A binder for this site on an XRE family transcriptional regulator from unclassified Microbacteriaceae had to meet two kinds of chemistry side by side. The mostly helical surface offered a hydrophobic patch, bordered by arginines, a lysine and acidic residues. Nonpolar groups generally gain from being buried, whereas charged groups pay to give up water unless they find a partner.

Target sequence: MVVQFRNLTTTWHDPIDQWPYEAVVTTIERGLVADWQPIVKDIRRRPFGRIASYVAHYAKAPDDDAAAAFFSEALRRARADQEDSERDEVIKRIRLAIESSKMSQGDFAKVVGTSASRLSTYLSGAVTPSATMLIRVENFAKKQD

Starting binder: MEELLKKLKEMAEEFPEEEKEEVKEIIEFLKIFKEALERNSDNKDTKEALATLFYDNVGSYVNKIIKKKFKKKKKQ

The binder faced the target with its second and third helices. All structures and binding changes described here came from computational prediction, not from observation. Mutations always refer to the binder, and each mutant was made from, and compared with, the best design so far.

## Mutant 1: positions 32 and 35

The predicted effect of Ile32→Asn + Glu35→His, both in the second helix, was strongly negative. Ile32 had rested against the target's Phe70, Glu73 and Ala74. Asparagine stayed near Phe70 and Ala74 and hydrogen-bonded to Arg77, but placed a polar amide on nonpolar surface. Histidine lost the salt bridges from Glu35 to the target's Arg76 and Arg77. Either change could have been responsible.

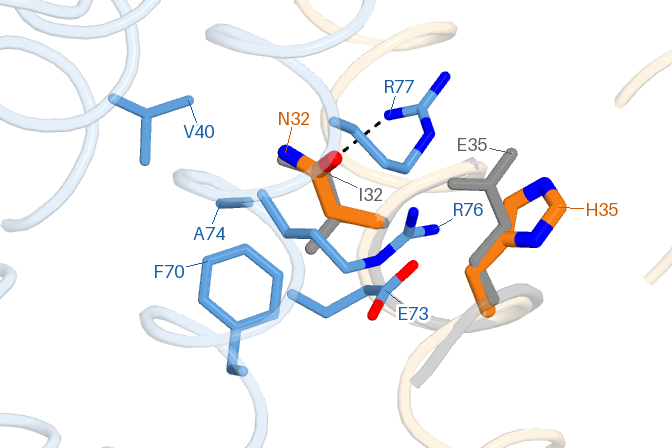
Ile32→Asn + Glu35→His near the target's Phe70, Glu73 and Arg77, with old side chains in gray, new ones in orange and target residues in blue. Throughout, dashed lines are the polar contacts of just the one model drawn; the text counts only contacts that most of the models share.

## Mutant 2: position 39

Arg39→Trp, farther along that helix, was expected to hurt. The arginine had formed a salt bridge with the target's Glu73, despite lying against the like-charged Arg76. Tryptophan still touched Arg76 but could not pair with Glu73, and the binder's Glu35 also lost its bridge to Arg76. The lost pairings probably outweighed any relief from repulsion.

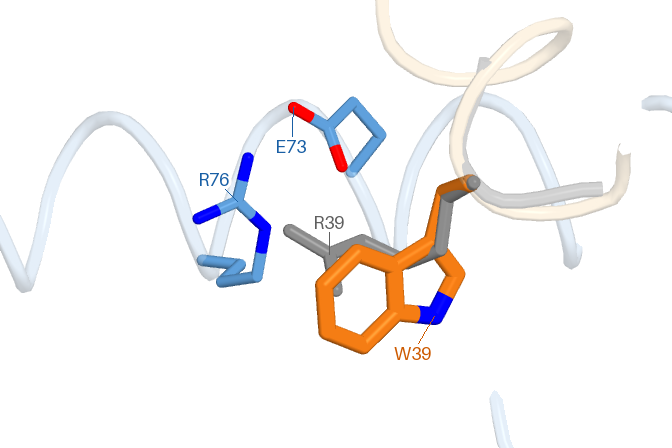
Arg39→Trp beside the target's Glu73 and Arg76.

## Mutant 3: position 21

Glu21→Ser had a neutral predicted effect. Neither side chain made lasting contact with the target from this spot in the second helix, which fitted the result. The starting design remained the best so far.

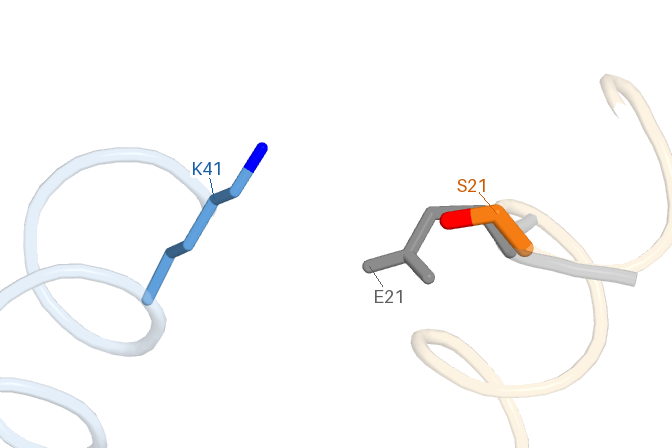
Glu21→Ser, shown with the target's Lys41.

## Mutant 4: positions 28 and 35

Glu28→Lys + Glu35→Gln was expected to hurt badly, and the complex could not be modelled reliably. Glu28 had paired with the target's Arg44 and Arg77, and Glu35 with Arg76 and Arg77. Reversing one charge and erasing the other plausibly left the binder ill-suited to these arginines.

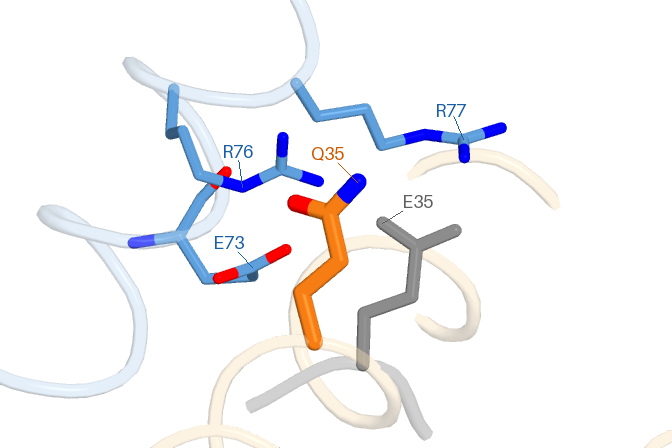
Glu35→Gln near the target's Glu73, Arg76 and Arg77, with the mutant laid onto the earlier pose.

## Mutant 5: positions 25 and 35

For Glu25→Ser + Glu35→Lys, the predicted effect was large and negative. Serine gave up the salt bridge from Glu25 to the target's Lys41 and only grazed Gln37. The new lysine touched the target's Glu73, but brought positive charge where glutamate had paired with arginines. The binder also shifted, separating its Asn57 from the target's Val33, so the cost may have been spread across the interface.

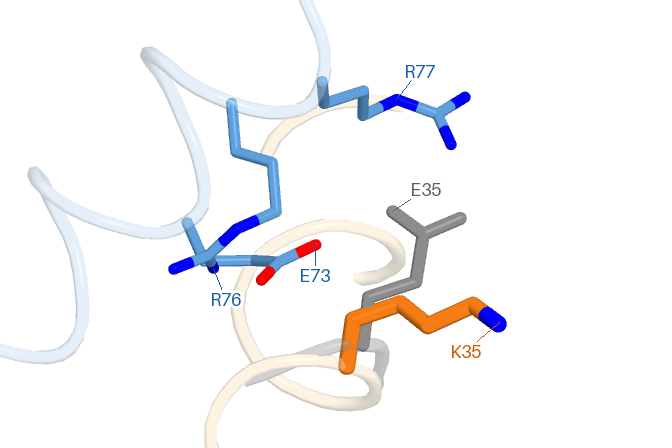
Glu35→Lys among the target's Glu73, Arg76 and Arg77.

## Mutant 6: positions 25 and 29

Glu25→Met + Phe29→Arg was also expected to hurt severely, leaving no trustworthy binding arrangement. The binder's Phe29 had nestled among the target's Val33, Trp36, Gln37, Val40 and Phe70. Arginine would put a charge into that largely nonpolar hollow, a likely penalty, while methionine could not keep the salt bridge to the target's Lys41.

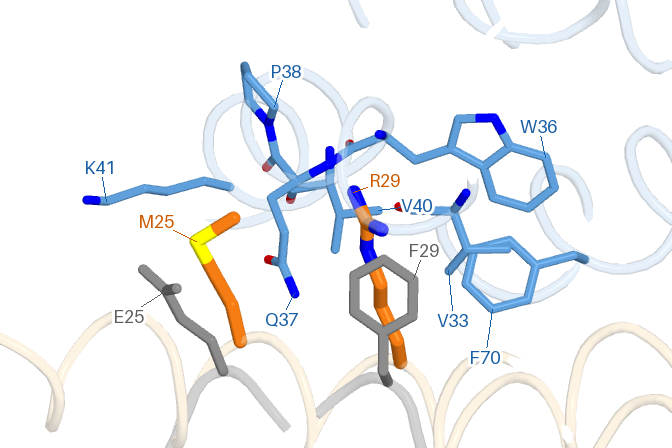
Glu25→Met + Phe29→Arg laid onto the earlier pose, near the target's Trp36, Val40, Lys41 and Phe70.

## Mutant 7: position 31

The predicted effect of Lys31→Glu was positive. In the second helix, Lys31 had lain against the target's Arg77, bringing like charges together. Glutamate kept that contact and formed a salt bridge. Turning repulsion into attraction was the probable benefit, even though the binder's Glu35 lost its bridge to the target's Arg76. This mutant became the best design so far, and Glu31 was carried forward.

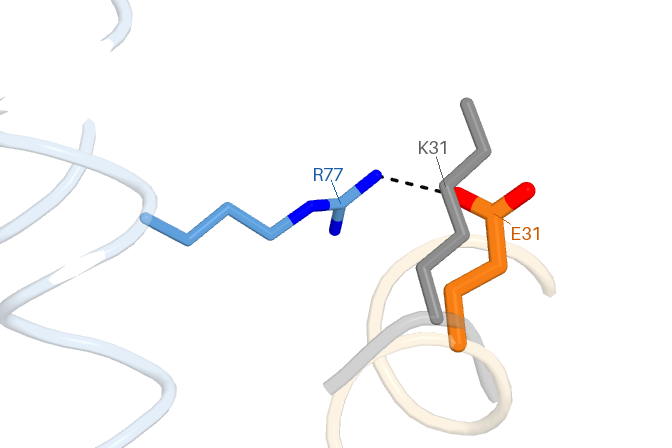
Lys31→Glu beside the target's Arg77.

## Mutant 8: positions 36 and 61

Ala36→Leu + Tyr61→Leu had a strongly negative predicted effect. In the second helix, Ala36 had touched the target's Glu73, and leucine reached Ala69 and Phe70 as well. However, the neighboring Glu35 lost its hold on the target's Glu73 and Arg77, perhaps because of crowding. In the third helix, replacing Tyr61 left only a glancing contact with the target's Val33. Extra hydrophobic contact at one position did not make the pair favorable.

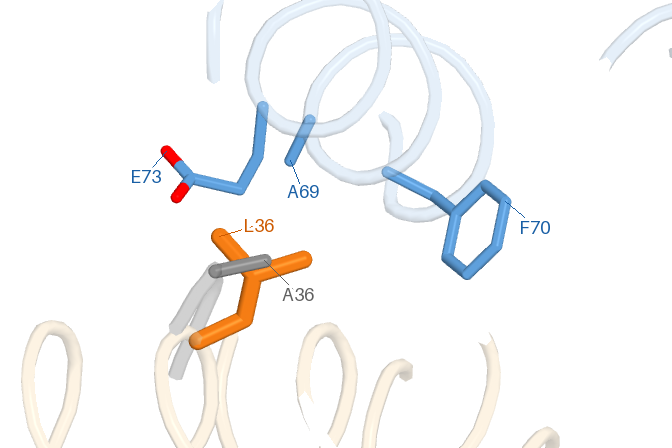
Ala36→Leu next to the target's Ala69, Phe70 and Glu73.

## Mutant 9: positions 35 and 39

Glu35→Pro + Arg39→Ala was expected to hurt greatly. The salt bridges to the target's Arg77 and Glu73 both vanished, with proline still touching Glu73 and alanine making no steady contact. Proline lacks the backbone NH that a helix uses for hydrogen bonding. A resulting distortion might explain why the binder's Phe29 also came away from the target's Trp36, Gln37 and Val40.

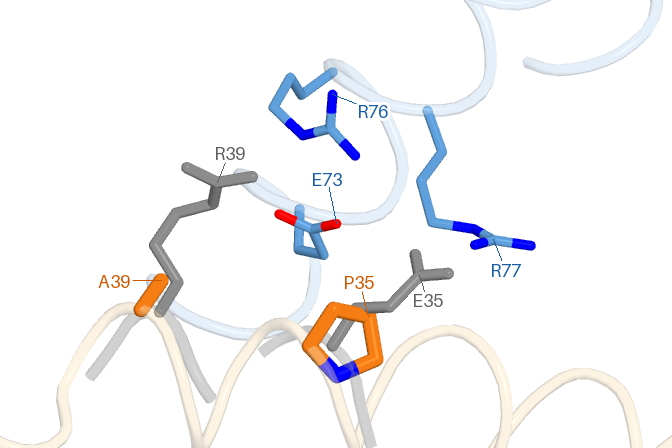
Glu35→Pro + Arg39→Ala facing the target's Glu73, Arg76 and Arg77.

## Mutant 10: positions 35 and 36

With Glu35→Trp + Ala36→Ile, the predicted effect was sharply negative and the binder's placement became uncertain. Both original residues had lain against the target's Glu73, with Glu35 also bridging to Arg77. Two bulkier side chains may not have fitted so close to the target's helix, though no dependable structure was available to confirm this.

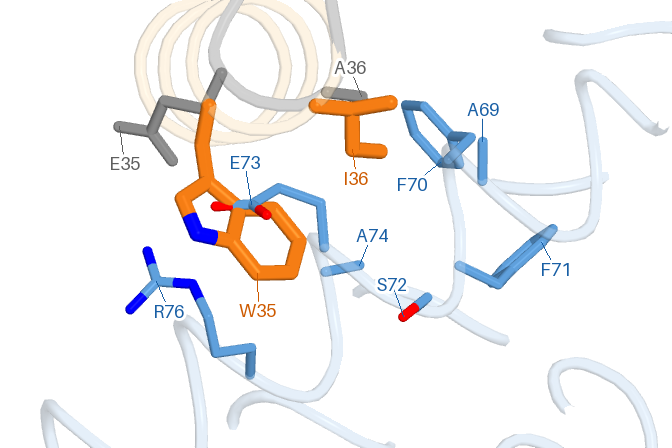
Glu35→Trp + Ala36→Ile laid onto the earlier pose, near the target's Ala69, Phe70, Glu73 and Arg76.

## Mutant 11: positions 40 and 50

Asn40→Lys + Leu50→Lys was expected to hurt considerably, and no convincing complex emerged. Asn40, in the second helix, had merely brushed the target's Ala69. Leu50, in the third, had covered Ala66 and Ala69. A charge against those methyl groups seemed the likelier problem, but neither mutation was tested alone.

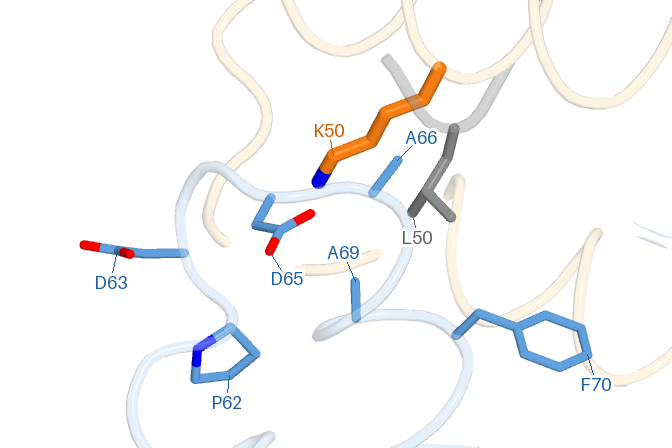
Leu50→Lys near the target's Asp65, Ala66, Ala69 and Phe70.

## Mutant 12: positions 29 and 31

The predicted effect of Phe29→Ala + Glu31→Trp was negative. Of the hollow that phenylalanine had filled, alanine reached only the target's Phe70. Tryptophan gave up the salt bridge to the target's Arg77 and found no stable partner. The binder's Phe33 gained contact with the target's Trp36, but this apparently did not make up for the losses.

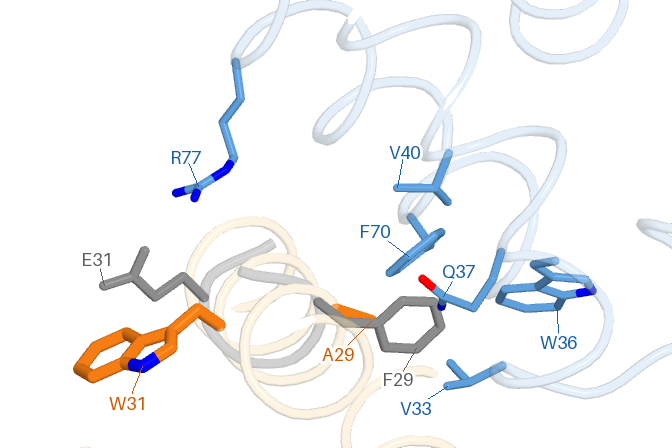
Phe29→Ala + Glu31→Trp with the target's Val33, Trp36, Val40, Phe70 and Arg77.

## Mutant 13: position 43

Asn43→Arg, in the loop between the second and third helices, was expected neither to help nor to hurt. Both side chains only skimmed the target's Asp64. An opposite charge was nearby, but no salt bridge formed, and the mutation was not kept.

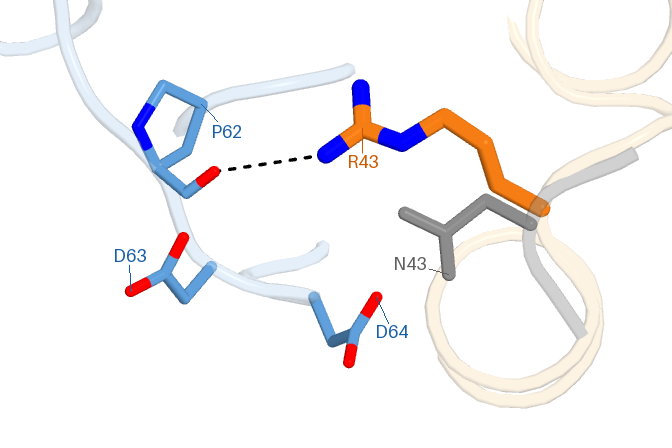
Asn43→Arg near the target's Pro62, Asp63 and Asp64.

## Mutant 14: position 57

Asn57→Lys, in the third helix, was expected to hurt. Lysine preserved the asparagine's contact with the target's Val33 and added a hydrogen bond to the backbone of Gly31. The contacts alone did not explain the outcome, although partly burying a charge may have cost more than the bond returned.

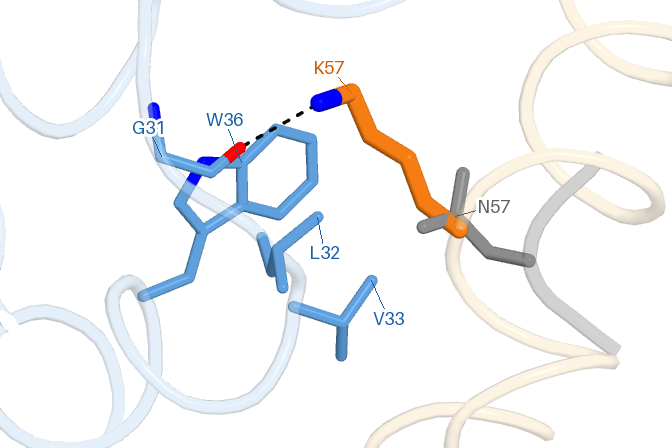
Asn57→Lys near the target's Gly31, Leu32, Val33 and Trp36, with the old binder laid onto the new pose.

## Mutant 15: positions 35 and 60

Glu35→Ser + Ser60→Glu was expected to help. Glu35 had bridged to the target's Arg77 while sitting against the like-charged Glu73. Serine still touched Glu73, now without repulsion, and hydrogen-bonded to Arg77. Position 60, in the third helix, made no steady contact before or after, though its new glutamate preserved the binder's net charge.

Elsewhere, the binder's Ile32 gained contact with the target's Val40, and its Glu25 and Glu28 settled against Lys41 and Arg44. The binder's Glu31 lost its bridge to Arg77, and Tyr61 left Val33. A small polar residue may have fitted position 35 better than the earlier replacements, but the credit belonged to the pair. Both mutations were carried forward in the new best design so far.

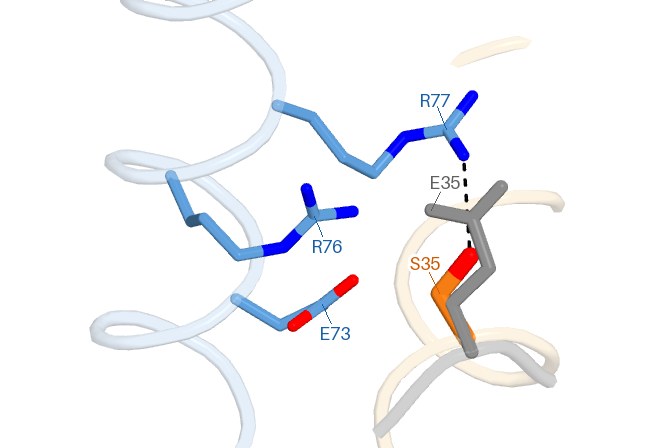
Glu35→Ser among the target's Glu73, Arg76 and Arg77.

## Mutant 16: position 41

Ser41→Lys left predicted binding essentially unchanged. This loop position of the binder made no lasting contact with the target as either residue, and the mutation was not kept.

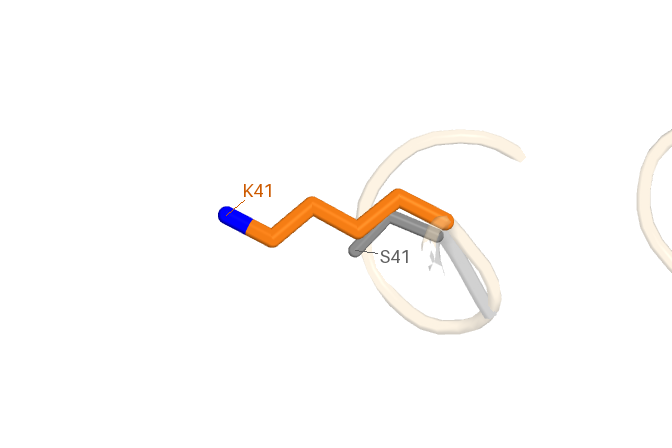
Ser41→Lys, with no target residue close enough to be drawn.

## The best design and what the predictions favored

The best design overall was mutant 15, carrying Lys31→Glu + Glu35→Ser + Ser60→Glu. It was predicted to bind far better than the starting design, and its interface was modelled with confidence.

Final binder: MEELLKKLKEMAEEFPEEEKEEVKEIIEFLEIFKSALERNSDNKDTKEALATLFYDNVGEYVNKIIKKKFKKKKKQ

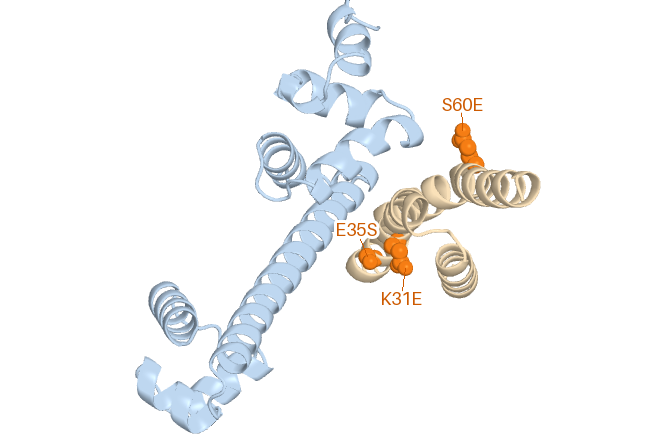
The whole final complex, with the target in pale blue, the binder in pale orange and side chains that differ from the start as orange spheres.

The predictions favored a hydrophobic center. The binder's Phe29, Ile32 and Phe33 covered the target's Val33, Trp36, Val40, Phe70 and Ala74, supported by Leu50 and Leu53 from the third helix. Mutants that put polar, charged or much smaller residues at 29, 32 or 50 fared worse, although each carried a second mutation.

Around that center, they favored matching the local charge: Glu28 toward the target's Arg44 and Arg77, Arg39 toward Glu73, and glutamate over lysine at 31, even though its salt bridge did not persist. Binder position 35, between opposite target charges, did best with a small hydrogen-bonding serine, accompanied by Glu60. The changes to avoid were lysine at 57 and, judging from paired mutations, added bulk at 35 or 36, proline at 35, and positive charge facing the target's arginines from 28 or 35. The mutations tried at peripheral positions 21, 41 and 43 made little predicted difference.